How does a small protein hold on to a surface that is oily in the middle and acidic around the edge? Nonpolar side chains have to be covered, while nearby carboxylates need water or a polar partner. That was the problem posed by our target, an acyl carrier protein from Actinomadura, to a three-helix minibinder of 93 residues. Plausible as they may sound, the structures and binding effects that follow were all computed, and none was measured.

The target sequence: MDRAKELDLATQIKDVMISVLELNIGREQLDEKVSLYSPIVGLDSLSLLHILVAIEKRFDIEIDDEDVMSAELRNVGSLVHMISGVIDAKGH

The starting binder: SMGGMQKTTERNLDIFEQALKAYIATLAQPDPDPKDVAAADARVVQTKLDFMRALHAFKRAYPGEKKWVRKMNLETGDLLTKFSKKKKAVLAA

Predicted structure:
């Protein structure tokens, strides 16, 4: 995936997070180093699972348990990286 | 059998729903104990994994049964949406 497409992917994933979690923040507050579990995001297992289903629908991909576990999700950047890898495996 | 695997998958989805209910109930307690919240959260993850493993086993055994698999995926998404709303309501109270 080229750099321009990766930046666009990150933008779209941040939009999904803001929409699904109904956050009162802008995309600029979700830089790659922001922890998913910080008070700004406040991710728990329910909200993570909800975001992943929304991402699957938006990108027409399937994210399995192995993808999630191997990614060791910590922050916005690691989430974007995992999704980028799943999209690349689909042959985009 | 196909019906047996479908029933196992549906049972695991019900168990996942019950884990979601328990998580919301835990959050709804006055001043919830962080250990109870963490345990209920971990149970949500574990029950989701159990459901997905059953669904994946079914998909491998019966790859032509795409409508039923789609139904299971839609029901999962509906549960997640429903309980996200319940969580928000509990935390707003």
């Amino acid at each position: 995936m080229d750099r321009a497409k990766e930046l666009d992917l990150a933008t779209q994933i941040k939009d999904v997070m803001i929409s699904v979690l109904e956050l009162n923040i802008g995309r600029e507050q979700l830089d790659e180093k922001v922890s998913l579990y910080s008070p700004i995001v406040g991710l728990d297992s329910l909200s993570l699972l909800h975001i992943l289903v929304a991402i699957e629908k938006r990108f027409d991909i399937e994210i399995d348990d192995e993808d999630v576990m191997s990614a060791e999700l910590r922050n916005v950047g690691s989430l974007v990286h995992m999704i980028s890898g799943v999209i690349d495996a689909k042959g985009h | 059998s196909m019906g047996g695997m479908q029933k196992t998958t549906e049972r695991n989805l019900d168990i996942f729903e019950q884990a979601l209910k328990a998580y919301i109930a835990t959050l709804a307690q006055p001043d919830p104990d962080p250990k109870d919240v963490a345990a209920a959260d971990a149970r949500v993850v574990q029950t989701k994994l159990d459901f997905m493993r059953a669904l994946h086993a079914f998909k491998r055994a019966y790859p032509g049964e795409k409508k039923w698999v789609r139904k299971m995926n839609l029901e999962t998404g509906d549960l997640l949406t429903k309980f996200s709303k319940k969580k928000k309501a509990v935390l707003a109270a």

Each trial made one swap in the reference, meaning the best design so far, beginning with the starting binder.

Taken on its own, the first swap, Ser84→His in helix 3, appeared to disfavor predicted binding. Serine had hydrogen-bonded to target His50. Histidine lay against that ring and bonded to the backbone of target Val20 instead, while binder Thr81 also lost its bond to His50. That was apparently a poor exchange, and serine stayed.

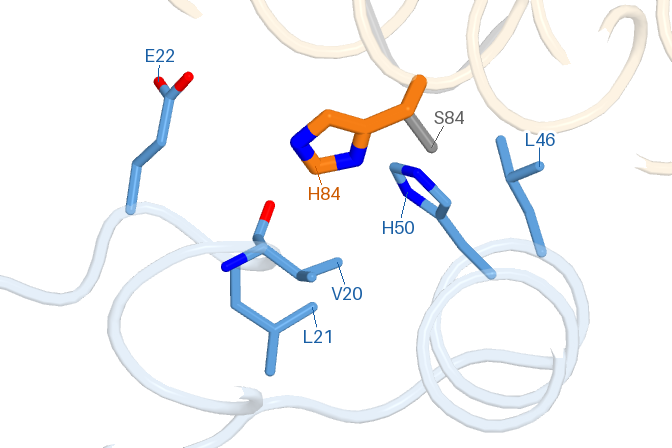
Ser84→His near target Val20 and His50, with the old side chain gray, the new one orange and target residues blue. Each close-up shows one of several predicted models, with close polar atoms joined by dashes; only those that persist from model to model count as bonds in the text.

With Ser84→Arg, the binder ranked far below the reference in predicted binding. No reliable bound arrangement emerged, so there were no new contacts to inspect. Since both larger residues fared worse than serine, room beside target His50 may have been limited.

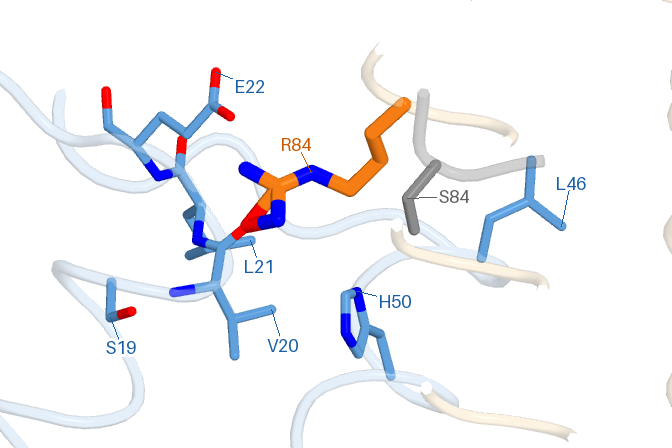
Ser84→Arg near target Val20, Glu22 and His50.

The binder was next altered by Tyr23→Phe in helix 1, and its modelled grip loosened. The ring still rested against target Asp44 and Leu46, but without a hydroxyl it could not hydrogen-bond to Asp44. That loss probably explained the cost in this reference.

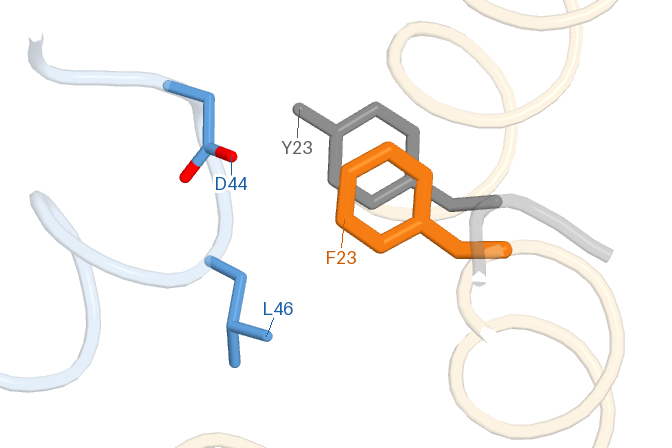
Tyr23→Phe beside target Asp44 and Leu46.

In the fourth trial, Lys48→Phe in helix 2 was predicted to strengthen binding. Lysine had touched target Leu49; phenylalanine covered Val53 too, plausibly a better match for this oily patch. Elsewhere, binder Arg53 paired with target Asp65, and binder His56 engaged target Glu56 and Glu62, although the binder's Phe16 left target Leu49 and its Tyr23 left Asp44. This design became the reference.

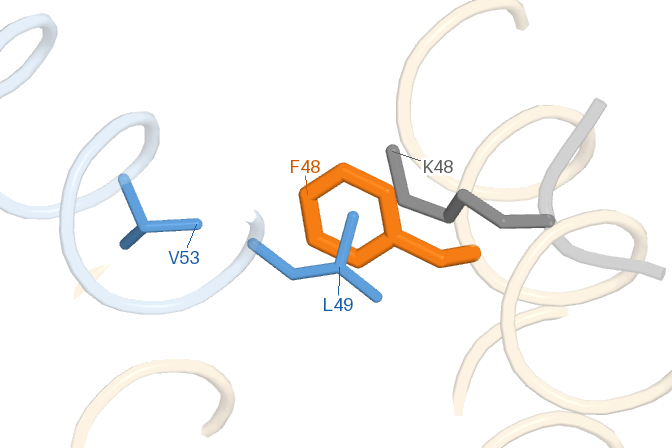
Lys48→Phe beside target Leu49 and Val53.

By itself, Leu80→Ala in helix 3 appeared to disfavor computed binding strongly. Leucine had spanned target Leu49, His50 and Val53, and with alanine the binder could not be placed with confidence. A methyl group was presumably too small to fill that space.

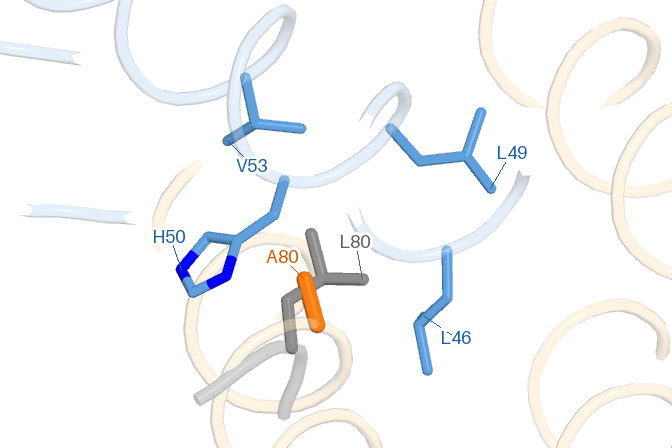
Leu80→Ala among target Leu46, Leu49, His50 and Val53.

With Phe48→Ile, predicted binding fell far below that of the reference. Isoleucine touched target Leu49 but missed Val53, and binder Leu80 lost its own contact with target Leu49. Being hydrophobic did not seem sufficient: the ring offered a reach that neither isoleucine nor lysine had supplied.

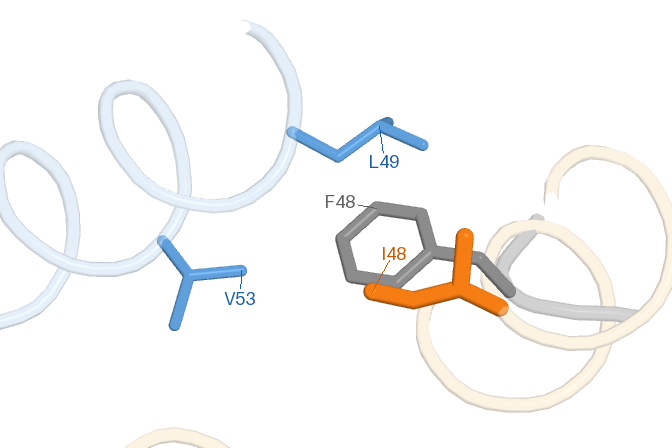
Phe48→Ile beside target Leu49 and Val53.

The next swap, His56→Lys in helix 2, left the expected grip about as it was. Histidine had hydrogen-bonded to target Glu56 and Asp64 and leaned on Glu62. Lysine formed a salt bridge with Asp64, perhaps a comparable way to meet this acidic edge, though binder Lys59 lost some contacts. The reference kept histidine.

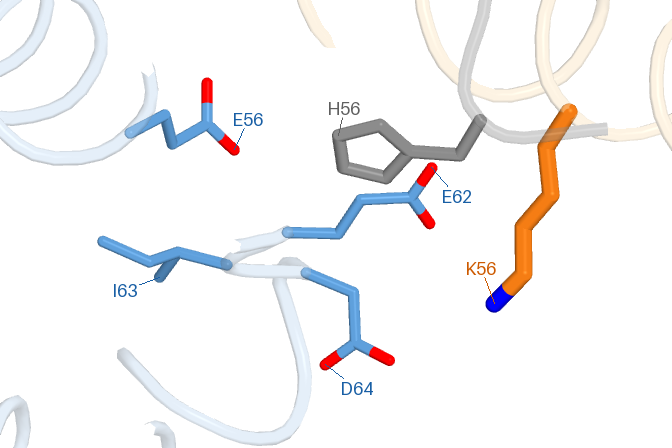
His56→Lys near target Glu56, Glu62 and Asp64.

In the eighth trial, Lys59→Asn in helix 2 was predicted to improve binding. Lysine had made salt bridges with target Asp60 and Glu62. Asparagine hydrogen-bonded to Glu62, and its neighbor, binder Arg60, gained a salt bridge there. Removing one of two adjacent positive charges may have let the other settle. The swap was carried forward.

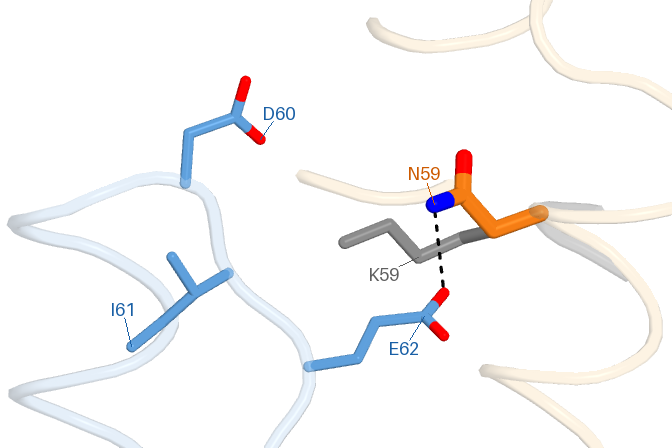
Lys59→Asn near target Asp60 and Glu62.

Taken alone, Arg60→His appeared neutral for predicted binding. The salt bridge to target Glu62 gave way to a hydrogen bond and close contact with the same residue. A polar partner seemed adequate there, even without a full charge. Arginine stayed.

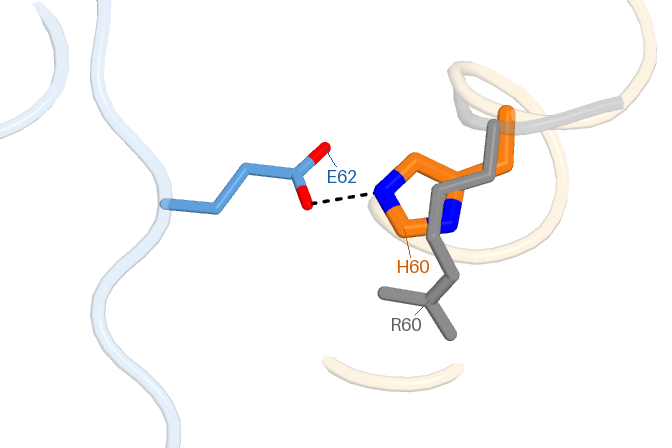
Arg60→His beside target Glu62.

With Thr81→Lys in helix 3, the design ranked alongside the reference in computed binding. A hydrogen bond to target His50 became simple packing. Binder Asn73 gained a bond to the backbone of target Val53, while binder Leu80 lost touch with that valine. These shifts may have cancelled, and the swap was not kept.

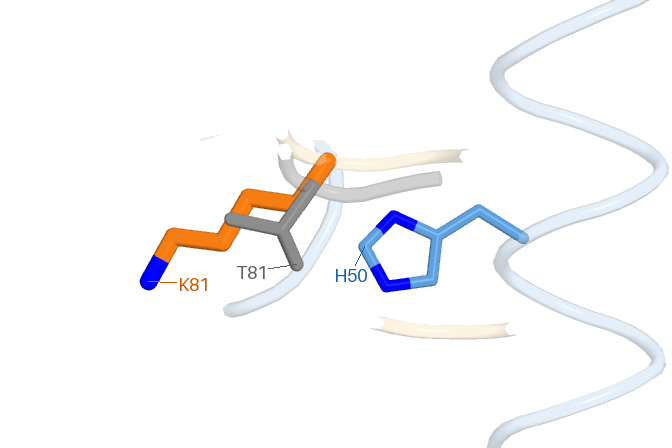
Thr81→Lys beside target His50.

The binder was then altered by His56→Tyr, and its predicted hold loosened sharply. Tyrosine still lay against target Glu62 but lost histidine's hydrogen bond to Glu56 and contact with Ile63. Binder Asn59 and Arg60 also lost their bonds to Glu62. The larger ring probably disrupted this network, and new hydrogen bonds at target Asp44 and Ser45 did not compensate.

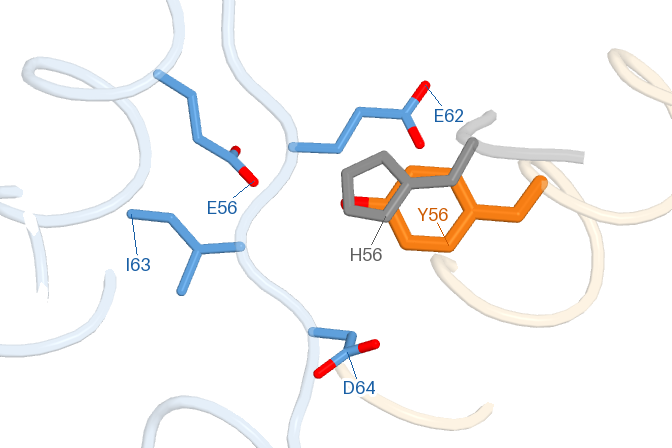
His56→Tyr near target Glu56, Glu62 and Ile63.

In the twelfth trial, Leu49→Phe in the binder's helix 2 was predicted to strengthen binding. Leucine had reached only target Asp65, whereas phenylalanine also met Leu52 and Asp64, and binder Tyr23 regained target Leu46. Broader packing may have outweighed the helix 3 contacts lost at target Glu22, His50 and Val53. This became the new reference.

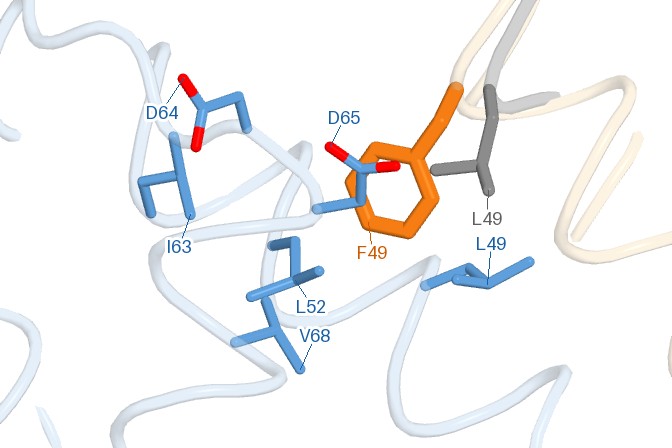
Binder Leu49→Phe near target Leu52, Asp64 and Asp65.

On its own, Gly77→Asp in helix 3 appeared to make little difference to modelled binding. Glycine had only grazed target His50 and Val53. Aspartate hydrogen-bonded to His50, while binder Tyr23 slipped off target Leu46. The new bond perhaps just repaid the cost of stripping water from a carboxylate. Glycine remained.

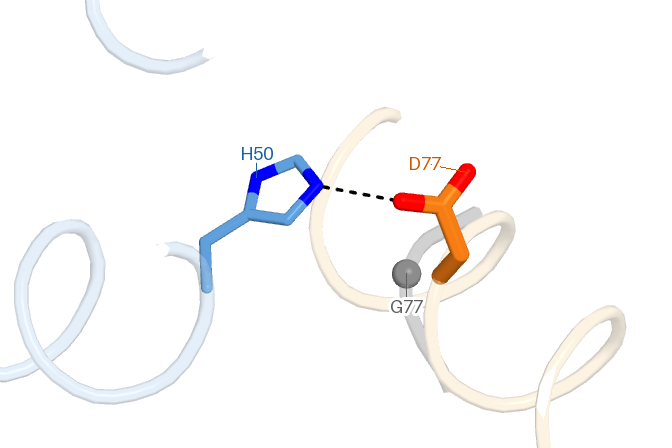
Gly77→Asp beside target His50.

With Phe49→Lys, the binder stood about level with the reference in predicted affinity. Lysine kept only the contact with target Asp65, but binder Met52 and Asn73 now engaged target Val53, and Asn73 also touched Lys57. Those gains may have offset the missing ring, so an aromatic residue was not the only option. Phenylalanine was retained.

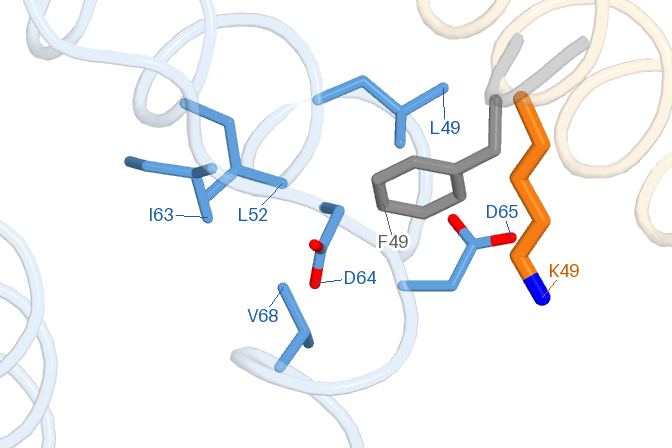
Phe49→Lys near target Leu52, Asp64 and Asp65.

Next came His56→Asn, and the computed grip slackened greatly. Asparagine touched target Glu62 but made no bond to Glu56. Binder Asn59 lost its hydrogen bond to Glu62, and binder Phe49 left target Leu52. Like tyrosine, and unlike histidine or lysine, asparagine bonded to none of the carboxylates, which probably explained the drop.

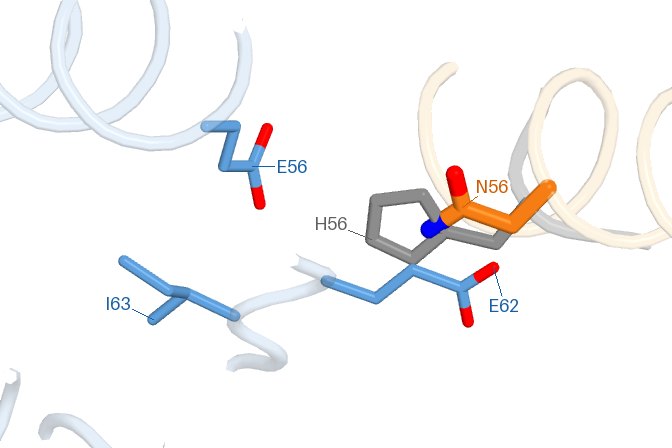
His56→Asn near target Glu56, Glu62 and Ile63.

In the sixteenth trial, Phe16→Ser in helix 1 was predicted to leave binding essentially unchanged. The ring had rested on target Leu49, whereas serine found no lasting partner. Binder Phe49 picked up that leucine, and binder Thr76 and Leu80 met target Val53, possibly making up the difference. The reference stood.

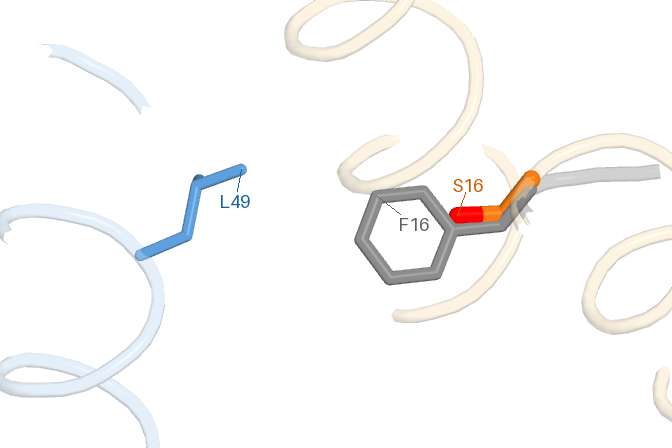
Phe16→Ser beside target Leu49.

The best design overall carried Lys48→Phe, Leu49→Phe and Lys59→Asn. It ranked far above the start in predicted binding, and its interface was modelled with confidence.

Its sequence: SMGGMQKTTERNLDIFEQALKAYIATLAQPDPDPKDVAAADARVVQTFFDFMRALHAFNRAYPGEKKWVRKMNLETGDLLTKFSKKKKAVLAA

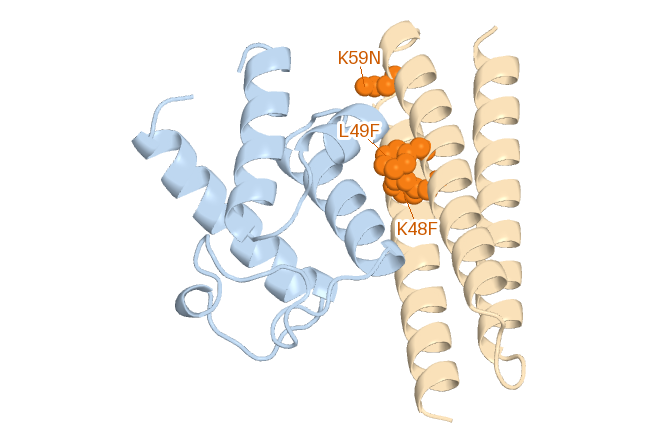
The final complex, with the target pale blue, the binder pale orange and the side chains that differ from the start as orange spheres.

So what did this target want from a binder? At the center, the predictions favored substantial nonpolar side chains: Phe48 over target Leu49 and Val53, and Leu80 against target Leu46, Leu49 and His50. At binder position 49, phenylalanine beat leucine, although lysine did about as well as phenylalanine.

Along the acidic edge, they favored well-placed polar partners over sheer positive charge: histidine or lysine at binder position 56, asparagine at 59, and arginine or histidine at 60. Binder Arg53 and Lys87 paired with target Asp65 and Asp44, and binder Asp41 bonded to target Ser45, but those positions were never varied. Tyr23 and the small Ser84 were preferred when tested, while binder positions 16, 77 and 81 tolerated the swaps tried.

The things to avoid, by these predictions, were less nonpolar reach at binder positions 48 and 80, extra bulk at 84, and a side chain at 56 that left the target's carboxylates without a bond.